Client: The target is a GTP-binding protein from an unclassified Deinococcus.

Target sequence: MSDRHIPVTVIGGFLGAGKTTLVTSRKIANPAGTPEGTRVGTVTAHEKSPALYGNYGTGLVRWEPGGAALTPVPLSAAPLKFTFAPDGQRLLVLTADGQLHALDARTGRVLRSAALVPAHNAADKAAVRPTFTLGETRAYVTSPATGEVIGVTLTDLSVQARMNVGGKPALIAVTTASGEQH

Starting minibinder: MANRIWRARLRDDDSAMVLPKERDGDDRPLGIVVELEDPEPDPDPKLPAAFRGARSFEDALETAREYLRSLR

Structure prediction before any mutation:
Amino acid sequence: MSDRHIPVTVIGGFLGAGKTTLVTSRKIANPAGTPEGTRVGTVTAHEKSPALYGNYGTGLVRWEPGGAALTPVPLSAAPLKFTFAPDGQRLLVLTADGQLHALDARTGRVLRSAALVPAHNAADKAAVRPTFTLGETRAYVTSPATGEVIGVTLTDLSVQARMNVGGKPALIAVTTASGEQH
Amino acid sequence: MANRIWRARLRDDDSAMVLPKERDGDDRPLGIVVELEDPEPDPDPKLPAAFRGARSFEDALETAREYLRSLR
Repeated sequence: MSDRHIPVTVIGGFLGAGKTTLVTSRKIANPAGTPEGTRVGTVTAHEKSPALYGNYGTGLVRWEPGGAALTPVPLSAAPLKFTFAPDGQRLLVLTADGQLHALDARTGRVLRSAALVPAHNAADKAAVRPTFTLGETRAYVTSPATGEVIGVTLTDLSVQARMNVGGKPALIAVTTASGEQH
Repeated sequence: MANRIWRARLRDDDSAMVLPKERDGDDRPLGIVVELEDPEPDPDPKLPAAFRGARSFEDALETAREYLRSLR
């Protein structure tokens, strides 16, 4: 048995079913050249995407069910947060250099990038980490260094709002009047 | 109707922020709740009393949802 395989529990739904999370576990080979002890961290999935994405070491990997190995996803800097757009066709990735990227969910190719917030200095223990959340058609990115929240369209990442919220925005969430849509 | 501004909860403050009127596509007014570390002493959005009592980010988010619903 190779120490290069990692058991992975996948949490996701059936394609097109809008249904119960299906959990499975299988061994998947690490990317070639991976430092020993590297672990898959956060994993995300979408019922309309053939690929899963995960934080791996200081990078991002993707995997299609049935594949034998994790595939590295090249990015401009370390991922801070990533999630699928609602349609499952794009993956949104915020990187430590302050860019938000839209990737083709199927291939992991970067389709568009926007520099939205100052770079995050992970070596500064006091620095508050940028993050983002999604509504139906927009991303809302926190900028702790400037006390702002930036709203962009998911279509092309164009800035639609720059909101001065003060302080160091650390958490963000979106809600509507209807709790049924959450 | 629409969104109200709330400041996010601080470690020592019970606050949340609902950002200015946003429409996500053509759907609905949004509540965007932000939790702040090291809040600035101003600006002072007029927080409803219910938001000043929030005990957590999740509590503030639920309060924001209920508030938006009450504006119908």

Consultant: All structures and effects on binding here are a model's informed guesses, not measurements.

Client: The first variant makes L36M, E37N and F57K in the binder. In strand 3, L36 touches target G166 and P169, while E37 touches V128 and A170 and pairs with K168's backbone. F57, in helix 2, covers target L171, I172 and A173.

Consultant: It comes out behind in the prediction, with no reliable placement on the target. Lysine on a hydrophobic patch is a plausible cause, though three substitutions share the blame. The starting design remains the reference.

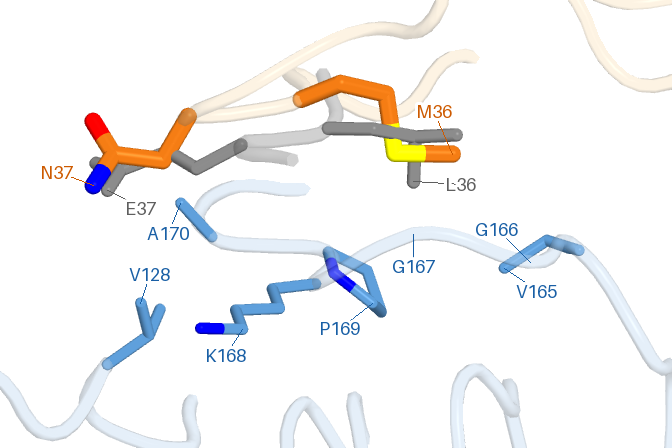
L36M and E37N near target V128 and V165 to A170, with old side chains gray, new ones orange and target residues blue. Dashes in these pictures mark polar contacts in a single prediction; some don't hold up in repeat predictions, and the text doesn't count them.

Client: What about G31D and R69Y? G31, in strand 3, pairs with target T175's backbone; R69, in helix 2, touches target A177 and hydrogen-bonds to its backbone.

Consultant: The prediction puts this behind too, and its pose is uncertain. Aspartate may bring an awkward charge to the strand pairing, and tyrosine may not reproduce arginine's hydrogen bond.

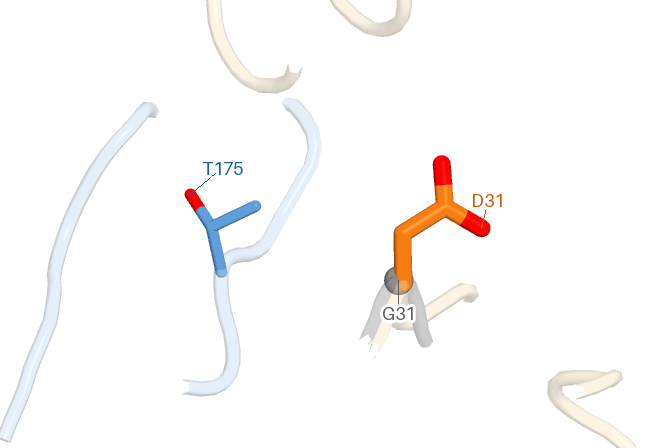
G31D beside target T175.

Client: And M17Y with E35G? M17, in strand 2, touches target V165. E35, in strand 3, rests on target L171 and pairs with the backbones of A170 and L171.

Consultant: This comes out ahead in the prediction and becomes the reference. Y17 has no lasting target contact, and G35 keeps only the backbone bonds. Removing a charge beside L171 might help, but the contacts don't explain the gain.

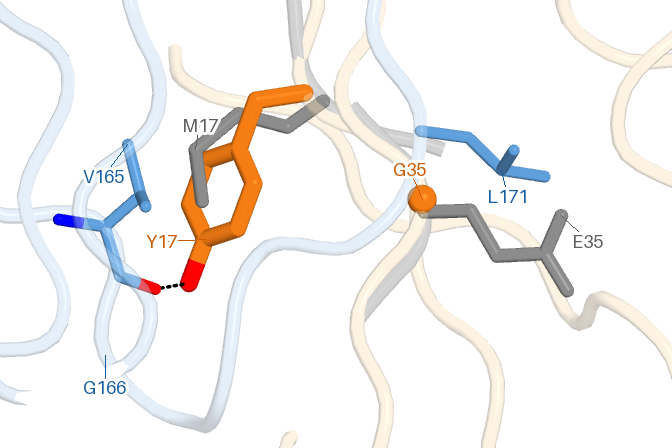
E35G and M17Y with target V165, G166 and L171.

Client: Next are E37L, P39S and P41F. E37 touches target V128, A170 and K168. In the following loop, P39 grazes target G167 and P41 has no steady contact.

Consultant: The variant moves ahead in the prediction, so all three carry forward. L37 keeps the same contacts, S39 and F41 add none, and binder R72 now reaches target A177. Leucine probably suits nonpolar V128 and A170 better, though its contribution isn't isolated.

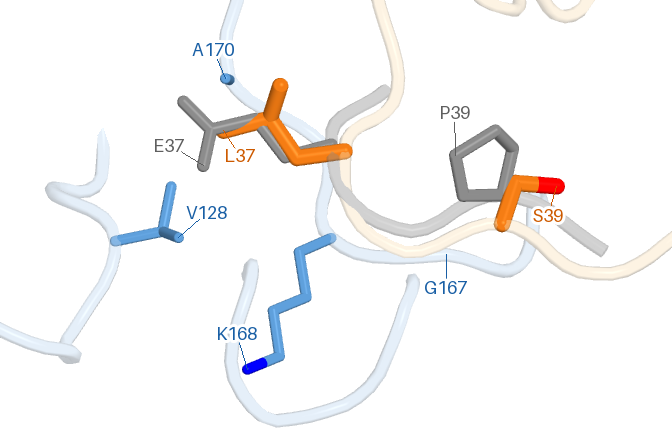
E37L and P39S near target V128, G167, K168 and A170.

Client: How about D38Q and L68E? Loop residue D38 forms a salt bridge with target K168; L68, in helix 2, lies against target T175, T176 and A177.

Consultant: It falls far behind in the prediction, with no dependable pose. Losing the charge pair could hurt, as could putting a carboxylate where leucine was packed.

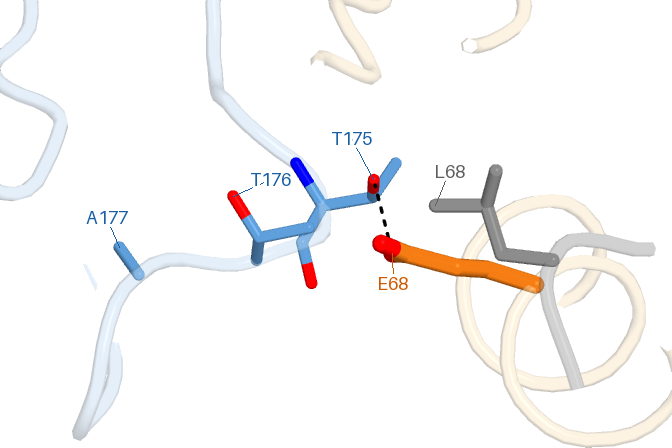
L68E beside target T175, T176 and A177.

Client: Take L30V, V33F and D38Y. In strand 3, L30 touches target Y140 and V174, and V33 pairs with A173's backbone. D38 has its salt bridge.

Consultant: The prediction leaves this far behind. V30 loses Y140 and only brushes V174 to T176, F33 keeps the backbone pairing, and Y38 touches K168 without the salt bridge. Thinner packing and the missing charge may both contribute.

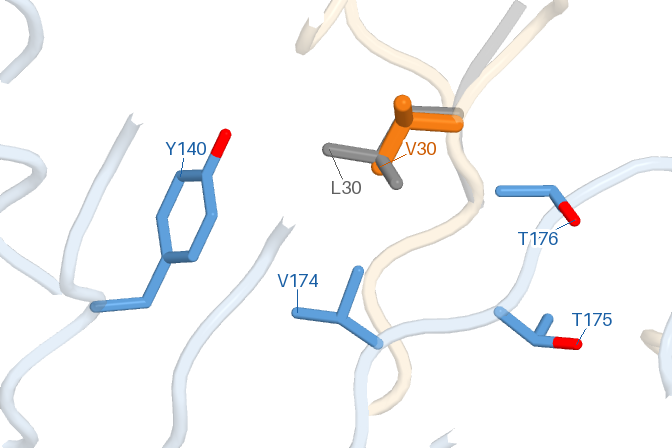
L30V with target Y140 and V174 to T176.

Client: What of A16F, F57I and L61I? A16, in strand 2, touches target V165. In helix 2, F57 covers target L171 to A173, and L61 meets A173, T175 and Q181.

Consultant: Far behind in the prediction, and no clear pose emerges. All three remain hydrophobic, so shape may be the problem: phenylalanine could crowd position 16, and isoleucine lacks F57's broad ring.

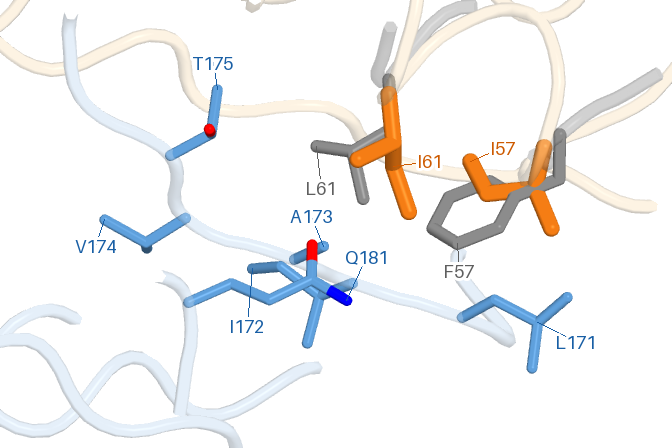
L61I and F57I with target L171 to T175 and Q181.

Client: Suppose L30Q accompanies V33F? Again, L30 touches target Y140 and V174, and V33 pairs with A173.

Consultant: That also lands far behind in the prediction. Q30 touches V174 and T176 but loses Y140; F33 keeps its pairing and adds T175. Binder V18 and I32 lose target M163 and V174 respectively, and binder D26 approaches the like-charged target E136. Both V33F variants also replace L30, so either position could be responsible.

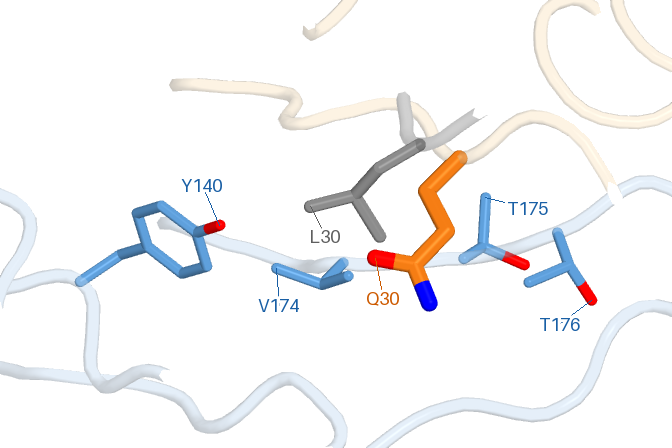
L30Q with target Y140 and V174 to T176.

Client: And D24T with L68V? D24, in strand 2, hydrogen-bonds to the target's loop at E136 and T137 and touches G135. L68 rests on target T175 to A177.

Consultant: This trails far behind in the prediction, without a trustworthy pose. Threonine probably cannot match the carboxylate's hydrogen bonds, and valine has less reach than leucine.

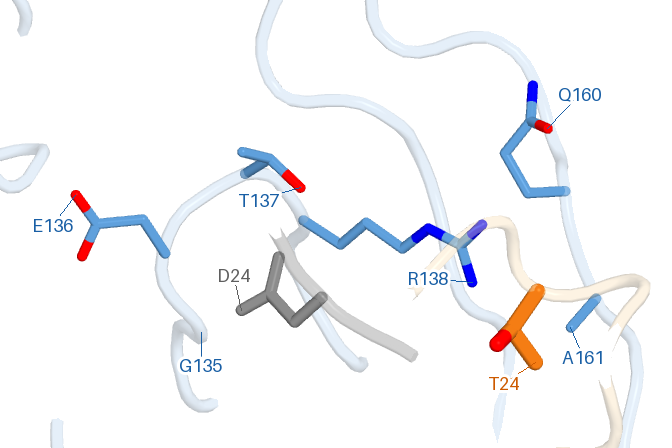
D24T, with the variant laid onto the earlier pose, near target G135 to R138, Q160 and A161.

Client: Now N3D, I32P and F57L. Loop residue N3 grazes target M163; I32, in strand 3, contacts target Y140, M163, I172 and V174; F57 covers L171 to A173.

Consultant: It ends up far behind in the prediction, its placement unresolved. Proline is the likeliest culprit, since it lacks a backbone NH and distorts strands, though F57's ring is gone too.

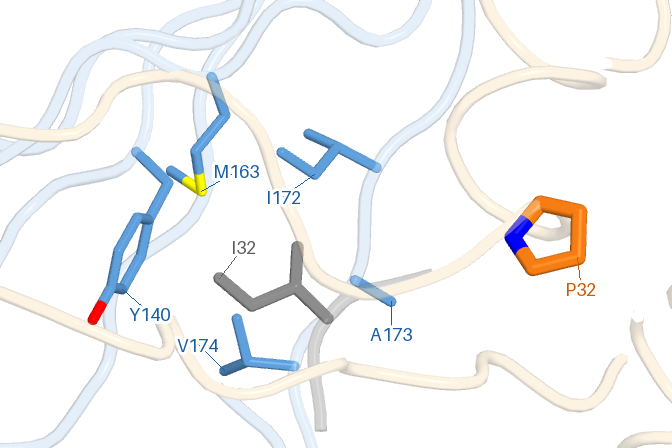
I32P, with the variant laid onto the earlier pose, among target Y140, M163 and I172 to V174.

Client: What about F57S and R65I in helix 2? F57 covers target L171 to A173, and R65 lies along T175 and G179.

Consultant: The prediction places it far behind, with no firm pose. Serine probably leaves the hydrophobic patch uncovered, and isoleucine may lack arginine's reach.

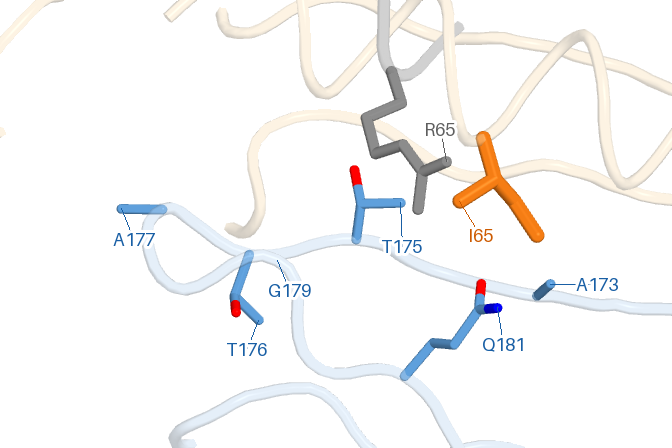
R65I near target A173, T175 to A177, G179 and Q181.

Client: And D38E with R72M? D38 bridges to target K168, and the terminal R72 touches target A177.

Consultant: It comes out about level in the prediction, so the reference stays. E38 keeps the salt bridge and M72 still touches A177. Charge seems to matter more than length at 38.

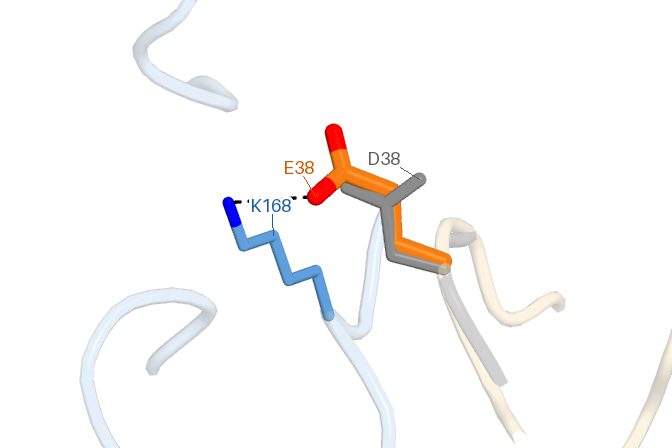
D38E beside target K168.

Client: Then D38P and F57Y, at that same salt bridge and the patch on target L171 to A173?

Consultant: This one drops far behind in the prediction and has no convincing pose. Proline removes the charge and constrains the loop, while tyrosine may bury a hydroxyl unfavorably.

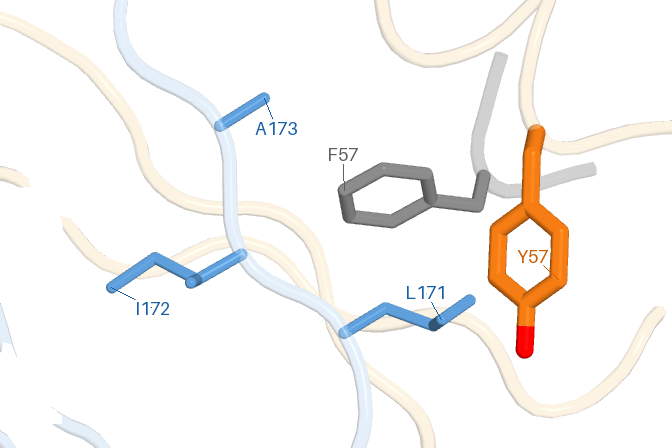
F57Y, with the variant laid onto the earlier pose, beside target L171 to A173.

Client: Consider I32D, R69F and R72K. I32 sits among target Y140, M163, I172 and V174. Both arginines touch target A177, and R69 hydrogen-bonds to it.

Consultant: Again far behind in the prediction, with the pose in doubt. A charge in that hydrophobic cluster is probably costly, and phenylalanine's side chain cannot donate a hydrogen bond.

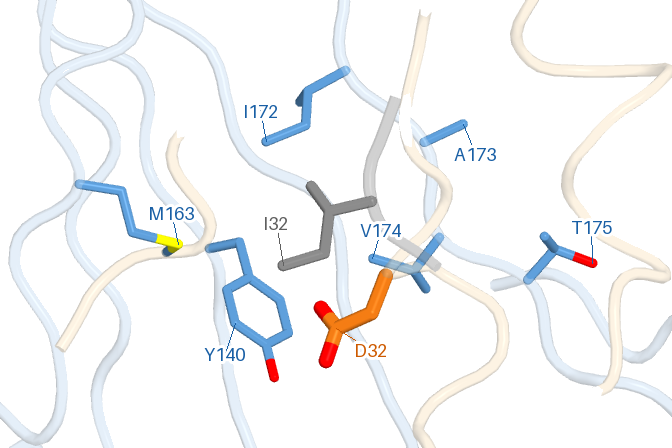
I32D, with the variant laid onto the earlier pose, among target Y140, M163 and I172 to T175.

Client: How do P20F and G31L fare? P20, in strand 2, has no steady target contact; G31 pairs with target T175's backbone.

Consultant: They come out far ahead in the prediction, giving a new reference. F20 packs against target V149, M163 and V165, and L31 keeps the pairing. Binder V18 shifts from M163 to V165 and A64 gains T175, while L30 loses Y140 and I32 loses M163. The ring plausibly fills a hydrophobic patch, though leucine may also steady the strand. Position 31 evidently has room, so size probably wasn't aspartate's problem.

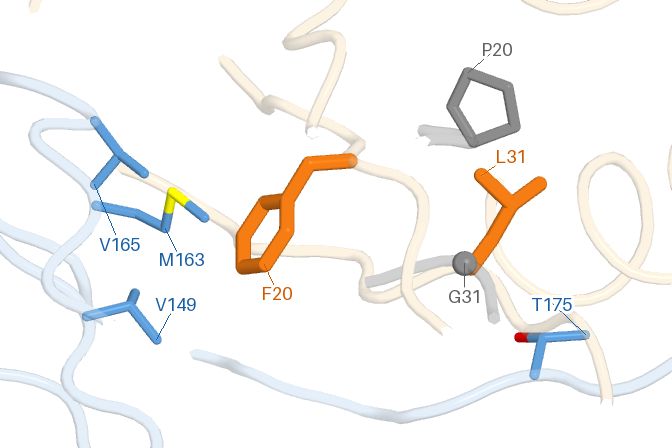
G31L and P20F with target V149, M163, V165 and T175.

Client: What about I5R, L36V and L61V? I5, in strand 1, grazes target N164; L36 now touches target V165 and P169; L61 touches target A173.

Consultant: The prediction puts this ahead, and it becomes the reference. R5 hydrogen-bonds to N164's backbone, V36 touches V165 and G167, and V61 keeps A173. Binder I32 regains M163 and V174, while F20 loses V149 and A64 loses T175. The new hydrogen bond and valine's preference for strands may both help.

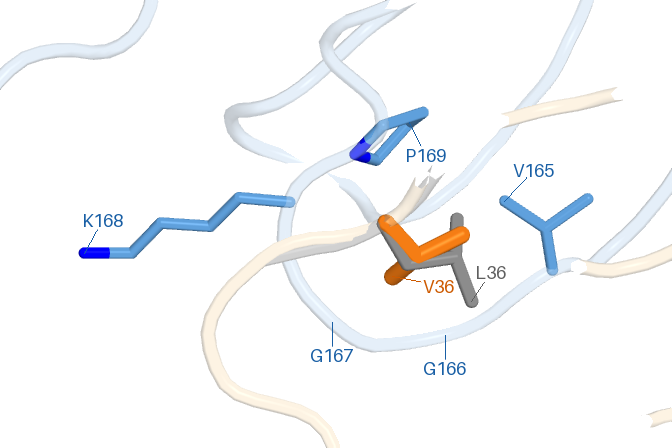
L36V beside target V165 to P169.

Client: And E22Q, D24K and F41L? E22, in strand 2, grazes target R138 and M163; D24 hydrogen-bonds to target E136 and T137 and touches R138; loop residue F41 brushes target V165.

Consultant: It comes out far behind in the prediction. Q22 only grazes R138 and Y140, K24 and L41 have no steady contact, and binder R69 lets go of A177. As with threonine, losing aspartate's hydrogen bonds is a likely cause.

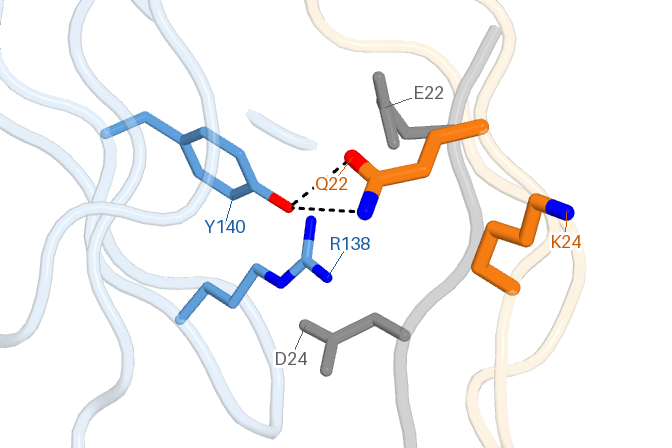
D24K and E22Q near target R138 and Y140, with the old binder laid onto the new pose.

Client: Which design is best overall?

Consultant: The one carrying I5R, M17Y, P20F, G31L, E35G, L36V, E37L, P39S, P41F and L61V. It comes out far ahead of the start in the prediction, with a confidently modelled interface.

Its sequence is: MANRRWRARLRDDDSAYVLFKERDGDDRPLLIVVGVLDSEFDPDPKLPAAFRGARSFEDAVETAREYLRSLR

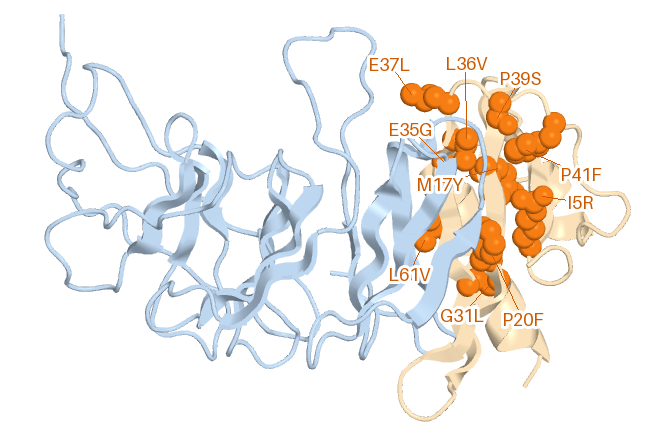
The whole final complex, target pale blue and binder pale orange, with side chains that differ from the start as orange spheres.

Client: So what does this target want from a binder?

Consultant: The predictions favor a strand, binder 31 to 37, paired backbone to backbone with target K168 to T175. Hydrophobic side chains surround it: F20, I32 and V34 over the surface formed by target Y140, V149, M163, V165 and I172, L37 against V128 and A170, and helix residues F57 and L68 along L171 to A177.

At the edges they favor aspartate at 24 for the target's E136–T137 loop, either acid at 38 for K168, and arginines at 5 and 69 for the backbones of N164 and A177.

They disfavor charge or proline at 32, losing the acids at 24 or 38, replacing F57 or L68, and changing L30 together with V33F. Since substitutions always came in groups, each single-position preference remains an inference.